# Fitting a minibinder to holo-[acyl-carrier-protein] synthase

How does a small protein cover an oily patch while accommodating the charges around it? This site on holo-[acyl-carrier-protein] synthase from Methylacidiphilaceae mixes leucine and phenylalanine with arginine, lysine and acidic side chains, which are costly to bury without partners.

Target sequence: MNILGLGIDLVENSRIESLYNRFGEHFLKKIYREAELSYCFSMANPIPHLAARFAAKEAAIKALGSPVAHWKDIEVASRKNSPPTLLFYGNLFKLCSARGVSSVYLSFTHTPLASSAVVILGG

Starting binder, 72 residues: MSAREKAKAEAIKFIQKAGEEGVDHNDMEVVTKFVNKHAKEAGVKTEFSPDEIDELLDTDEFGEILRKFAYQ

Computed backbone of the complex, before any changes:
Amino acid sequence: MNILGLGIDLVENSRIESLYNRFGEHFLKKIYREAELSYCFSMANPIPHLAARFAAKEAAIKALGSPVAHWKDIEVASRKNSPPTLLFYGNLFKLCSARGVSSVYLSFTHTPLASSAVVILGG
Amino acid sequence: MSAREKAKAEAIKFIQKAGEEGVDHNDMEVVTKFVNKHAKEAGVKTEFSPDEIDELLDTDEFGEILRKFAYQ
């Protein structure tokens, strides 16, 4: 396996909370897919989970080297008893295919203050 | 840049200002009124409809505003 891309991102949870408070549904609909929202809002406090997914998408964009942030072309897929994974759609899926990406590795974590994600693309 | 693109760029600034001031972006009449008031005060002659404001929220420019708020 060759590493084709690596991205890391860190975001303050309060910044995501501020985005939600200031832009409401427009923020949510711009950044997240419906499945992600359903998962995040099933949690007692959705903010750290929204922040983790924001960081994961930013890390993925960095790993791909894409100049354009198409957040909804990226989905953090949550699975019972399994680590989360990334799914790519649209032009980002095509970019992954063109670069020969065959594996996507995601890990993220959060504290009450911040959320971080790392993405590795393998091929 | 066309006159329409310049008017949209000015409106985006007031969408950002609305977010900073806590205007309820889920109420398009309120957001539209806020944007038009400030655009008129800034000399922008274009008056935006709620549909036009909604379109601006679905742009790459709005996405960059969100990114700036997330990291600044």

Nothing here is measured in a lab: a prediction model supplies both the structures and the verdict on each swap.

At the start, the binder's fourth helix lies across target L19, F23, F27, I31 and F54, while a loop and two other helices approach target H26. Each candidate is built on the best design so far, the current lead, and compared with it.

## 1. H25->F

What happens when a binder loop trades histidine for phenylalanine? H25->F is predicted to be strongly advantageous and becomes the current lead.

Histidine packs against target F23 and hydrogen-bonds to target H26 and the backbone of R22. Phenylalanine keeps the F23 contact and links to R22 backbone to backbone. Binder N26 loses its bond to target E25, and binder F69 leaves target R22. A nonpolar ring probably suits F23 well enough to outweigh these losses.

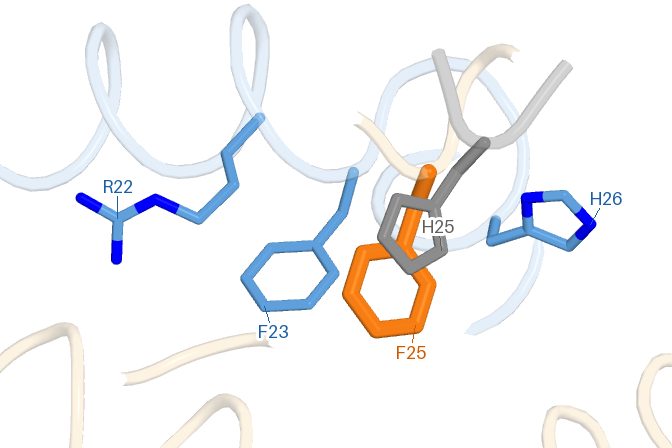
H25->F is shown near target R22, F23 and H26, with the old side chain gray, the new one orange and target residues blue. Dashes in these pictures mark polar contacts in a single prediction; the text follows the consensus of the predictions, so the two can differ.

## 2. T59->S/F69->L

How do smaller side chains fare at loop position 59 and in helix 4? T59->S/F69->L is predicted to be damaging and is dropped.

Position 59 still bonds to target K30 through its backbone, and leucine touches target L19 and F23 just as phenylalanine does. The contacts explain neither the decline nor which swap causes it.

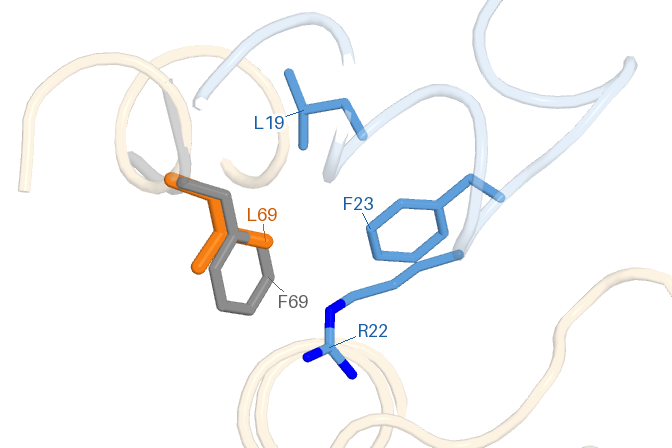
F69->L is shown with target L19, R22 and F23.

## 3. F25->M

What does a flexible chain do in place of the loop's ring? The prediction for F25->M is severely damaging, so phenylalanine stays.

Methionine packs against target R22 and F23, and its backbone bonds to target H26 instead of R22. Binder G19 also loses its bond to R22, while binder N26 and F69 gain bonds to target E25 and R15. Greasiness alone seems insufficient; a rigid, flat ring may seat the loop better.

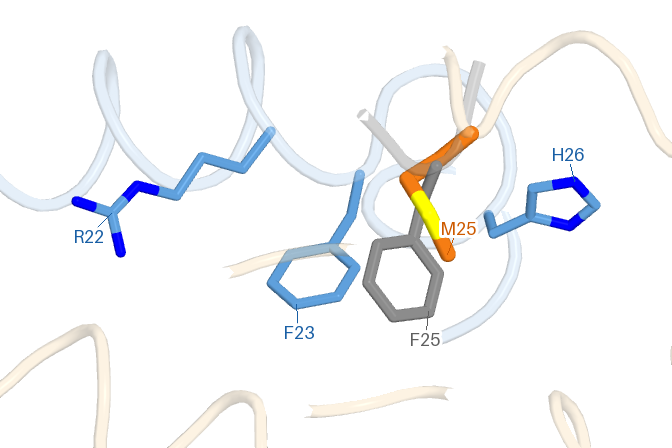
F25->M is shown with target R22, F23 and H26.

## 4. F25->Y

And if the ring gains a hydroxyl? F25->Y is predicted to be highly damaging and is discarded.

Tyrosine still meets target F23, but the backbone bond to target R22 disappears. The added polar tip may be hard to accommodate, shifting the loop.

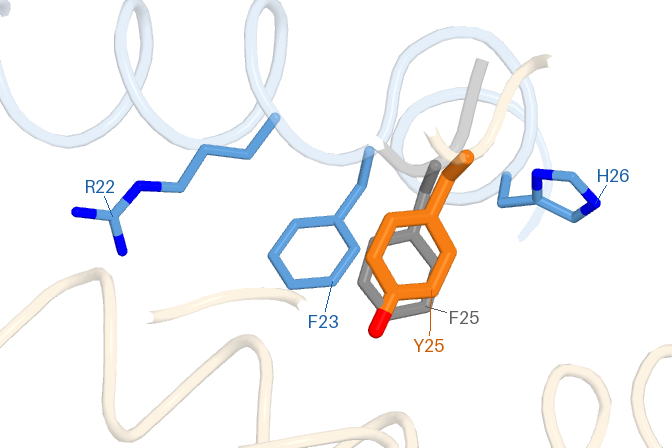
F25->Y is shown with target R22, F23 and H26.

## 5. V31->P/F69->L

What comes of pairing leucine 69 with a proline in helix 2? V31->P/F69->L is predicted to be advantageous, and both swaps enter the current lead.

Neither valine nor proline at 31 touches the target consistently, and position 69 keeps target L19 and F23. Proline restricts the backbone and might adjust the binder's shape. Still, the contacts offer no explanation, and neither swap is tested alone.

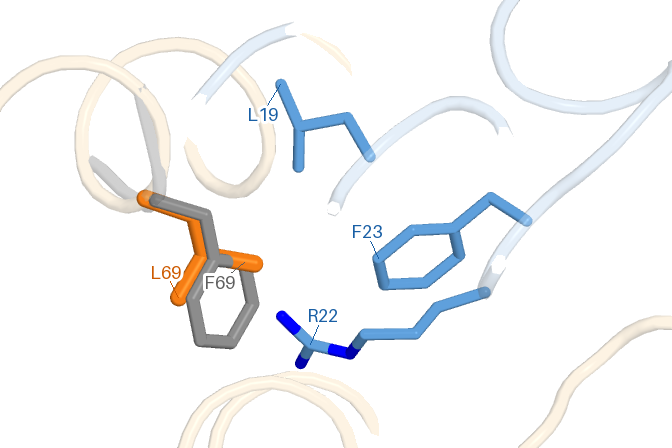
F69->L is drawn beside target L19, R22 and F23.

## 6. G19->F

How does a large side chain fare where helix 1 has none? G19->F is predicted to be tolerated, with no real change, and is not kept.

Glycine offers only a backbone bond to target R22. Phenylalanine retains it and packs against target S18, L19, R22 and F23. Binder I15, V23 and D54 also gain contacts, while binder D58 loses its bond to target K30. A broader interface is not automatically a better one.

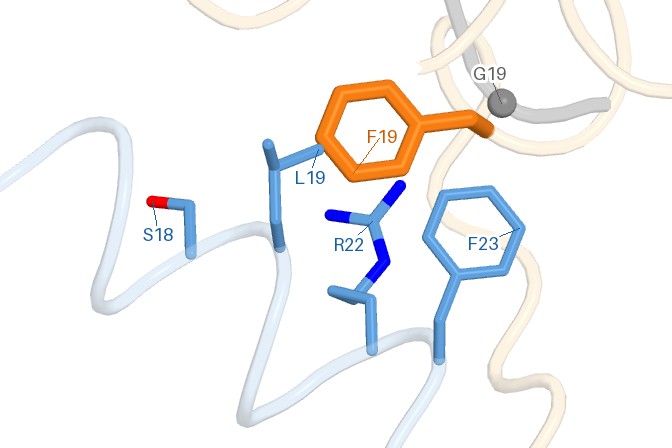
G19->F is shown with target S18, L19, R22 and F23.

## 7. L57->M

What if a branched side chain in helix 3 becomes a longer, unbranched one? L57->M is predicted to be very damaging, and leucine remains.

Leucine rests against target H26; methionine reaches F23 as well. Binder F25, D54 and D60 gain contacts, but binder N26 and D58 lose hydrogen bonds to target N21 and K30. The longer chain may disturb the fit around H26.

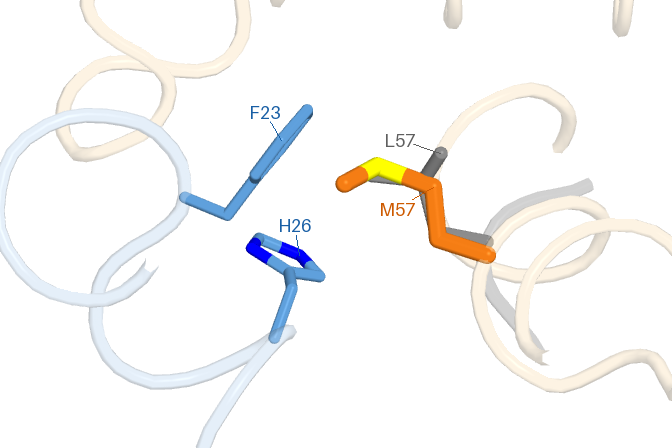
L57->M is shown with target F23 and H26.

## 8. G19->F/T59->S

How does phenylalanine 19 combine with serine 59? G19->F/T59->S is predicted to be tolerated, without gain, so the current lead stands.

The ring again covers target S18, L19, R22 and F23, and serine preserves threonine's backbone bond to target K30. Even a new salt bridge from binder D60 to K30 brings no net benefit.

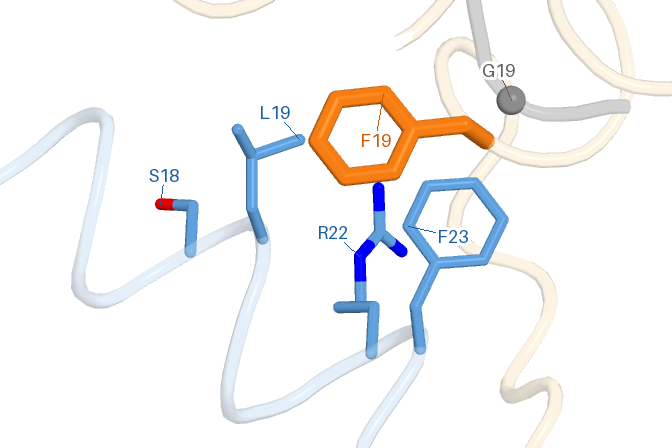
G19->F is drawn beside target S18, L19, R22 and F23.

## 9. F62->G

What follows from removing a ring from helix 4? A heavily damaging effect is predicted for F62->G, which is rejected.

Phenylalanine packs against target F23 and H26, whereas glycine makes no lasting contact. Binder L66 also loses target F27, and new bonds from binder V23 and N26 to target R22 do not compensate. Glycine probably leaves a cavity and may loosen the helix.

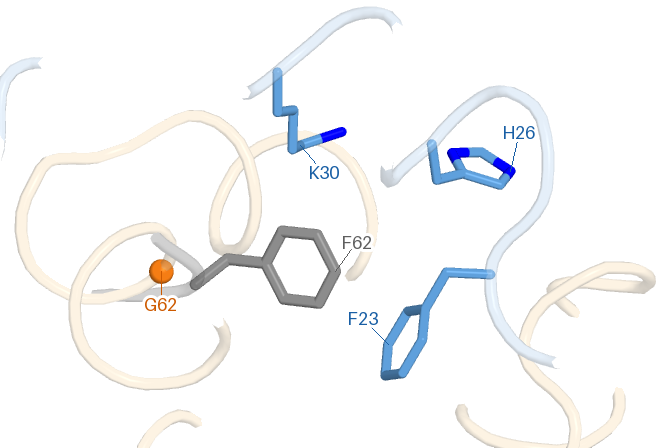
F62->G is shown with target F23, H26 and K30.

## 10. R4->L

Does the charge near the start of helix 1 matter? R4->L is predicted to be tolerated, changing little, and is not adopted.

Neither side chain has a regular partner on the target, which probably explains the indifference.

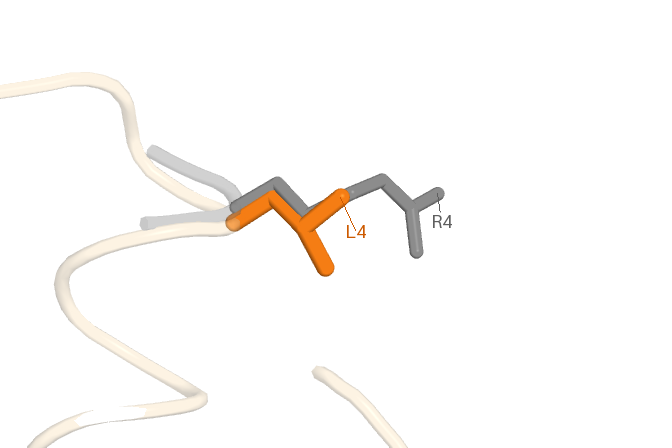
R4->L is shown, with no target residue near enough to draw.

## 11. G19->F/I65->V

What if phenylalanine 19 comes with a trimmed side chain in helix 4? G19->F/I65->V is predicted to be tolerated but no better, leaving the current lead in place.

The ring adds its familiar packing from target S18 to F23, while position 65 stays out of steady contact. Binder I15, G22 and D54 gain contacts and binder M28 loses target H26, so gains and losses may cancel.

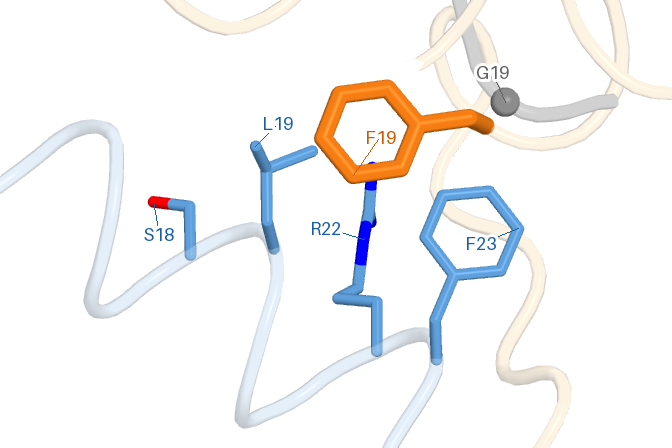
G19->F appears with target S18, L19, R22 and F23.

## 12. D54->L/L69->D

What happens when helix 3 and helix 4 exchange an acid and a leucine? D54->L/L69->D is predicted to be severely damaging, and neither swap is kept.

Position 54 only grazes target H26 either way. Aspartate 69 keeps target L19 and forms a salt bridge with R22, but loses F23. Binder F62 also loses target H26, and binder N26 loses target N21. Placing a charge on the oily patch is a plausible cause, although the swap at 54 may contribute.

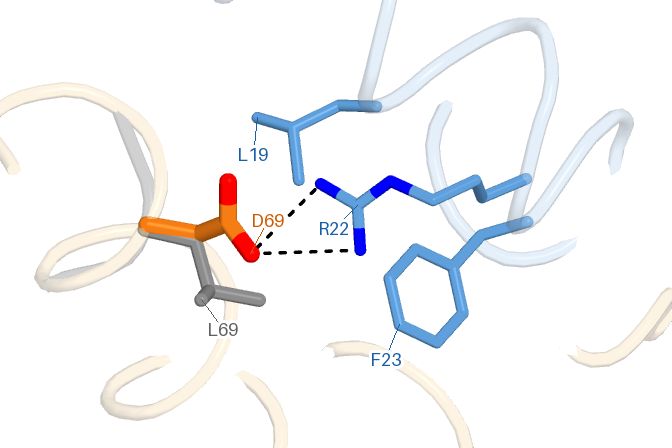
L69->D is shown with target L19, R22 and F23.

## 13. I12->L/G19->F

How do two swaps within helix 1 combine? The prediction is that I12->L/G19->F is tolerated and about level with the current lead, which stays.

Position 12 makes no steady contact in either form. Phenylalanine 19 again adds packing on target S18, L19, R22 and F23, and binder G22, D54 and D60 gain contacts as binder M28 loses target H26. Once more, extra coverage brings no advantage.

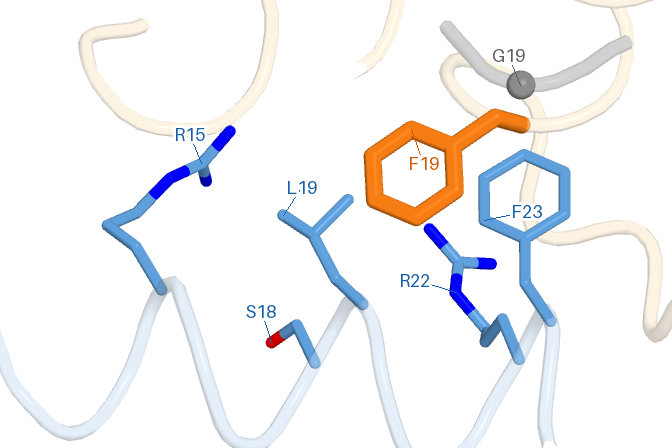
G19->F is shown with target R15, S18, L19, R22 and F23.

## 14. I65->V

What does valine 65 do alone? I65->V is predicted to be tolerated, with essentially no effect, and is left out.

Neither residue consistently reaches the target. The salt bridge from binder D60 to target K30 reappears, apparently adding little.

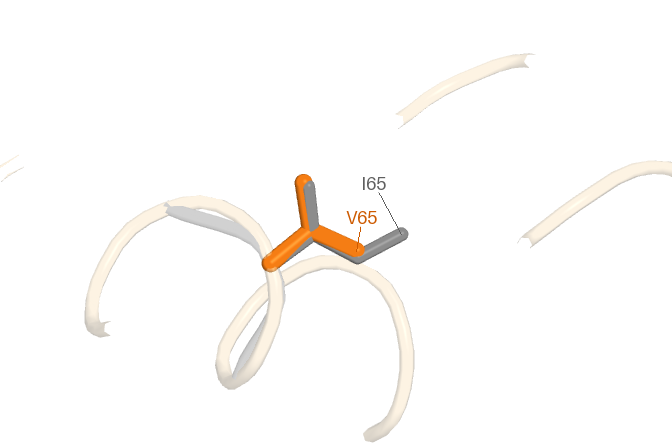
I65->V is shown, with no target residue close enough to include.

## 15. E41->K

How does a charge reversal in helix 2 fare? E41->K is predicted to be tolerated, making no appreciable difference, and glutamate stays.

Neither side chain engages the target steadily, so the sign of this charge probably matters little.

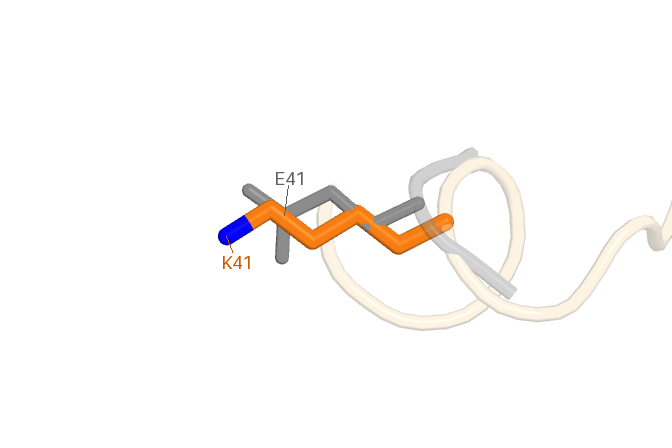
E41->K is shown, with no target residue within drawing range.

## 16. T59->S/I65->V

What if two side chains each lose a methyl group? T59->S/I65->V is predicted to be tolerated, with no improvement to carry forward.

Position 59 keeps its backbone bond to target K30, and 65 remains without a steady partner. Binder D54 and D60 gain polar contacts with target H26 and K30. Serine 59 is thus compatible with this background, which leaves candidate 2's decline unexplained.

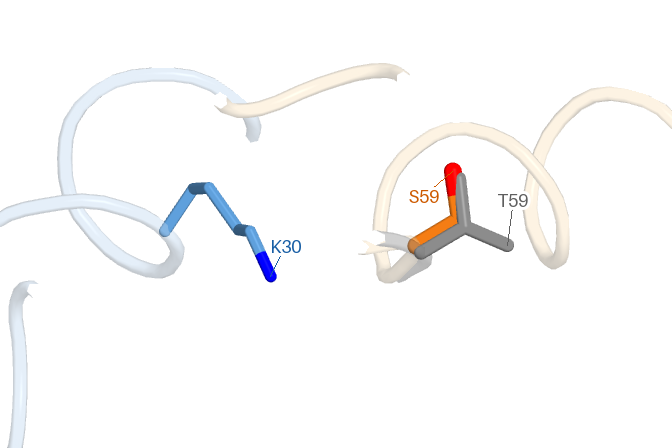
T59->S is shown with target K30.

## 17. F25->L/L57->I

How do branched aliphatic replacements fare at 25 and 57 together? F25->L/L57->I is predicted to be highly damaging and is discarded.

In the current lead, these positions meet target R22, F23 and H26. After the swaps, the model cannot place the binder reliably, so new contacts cannot be read. Both positions are sensitive in earlier candidates, and either could be responsible.

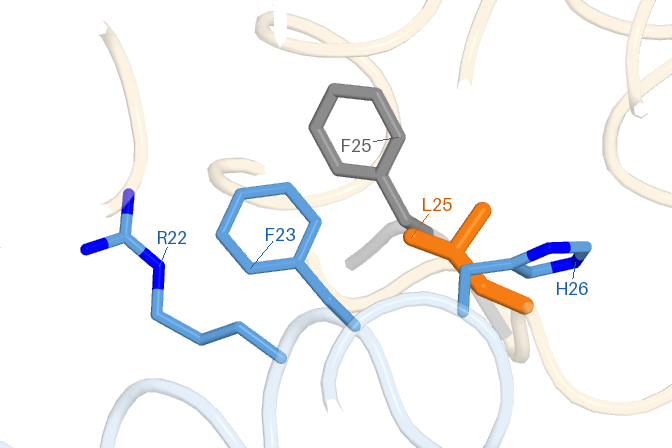
F25->L is shown with target R22, F23 and H26.

## What the predictions favor

The best design is candidate 5, carrying H25->F/V31->P/F69->L. It is predicted to be far better than the start, with a confidently modelled interface.

Final binder: MSAREKAKAEAIKFIQKAGEEGVDFNDMEVPTKFVNKHAKEAGVKTEFSPDEIDELLDTDEFGEILRKLAYQ

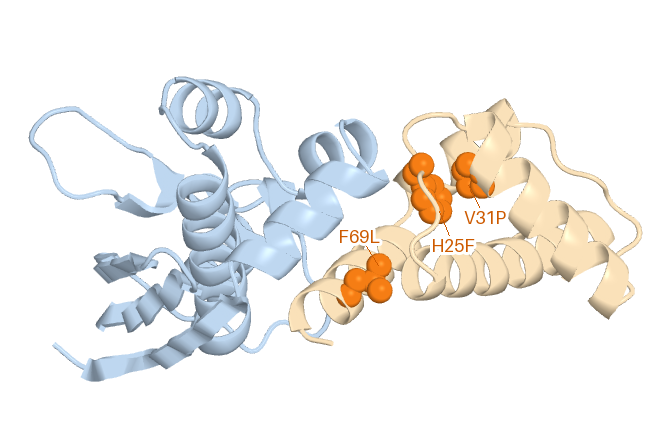
The final complex is shown with the target pale blue, the binder pale orange and side chains that differ from the start as orange spheres.

The predictions favor nonpolar packing around target F23 and H26: phenylalanine at binder 25, the ring at 62 and leucine at 57. Leucine 69 covers target L19 and F23, though its benefit appears only together with proline 31.

Binder L66 and A70 extend the oily contact to target F27, I31 and F54. At the polar edge, binder R67 pairs with target E58, binder Y71 bonds to target D9, and binder backbone groups meet target R15, R22 and K30. Binder 66, 67, 70 and 71 are never varied, so their preferences remain untested.

The predictions argue against histidine, methionine or tyrosine at binder 25, methionine at 57, glycine at 62 and probably an acid at 69. Added bulk at 19 and swaps at 4, 41 or 65 bring no gain. This target appears to reward a close fit around F23 and H26 more than additional contacts.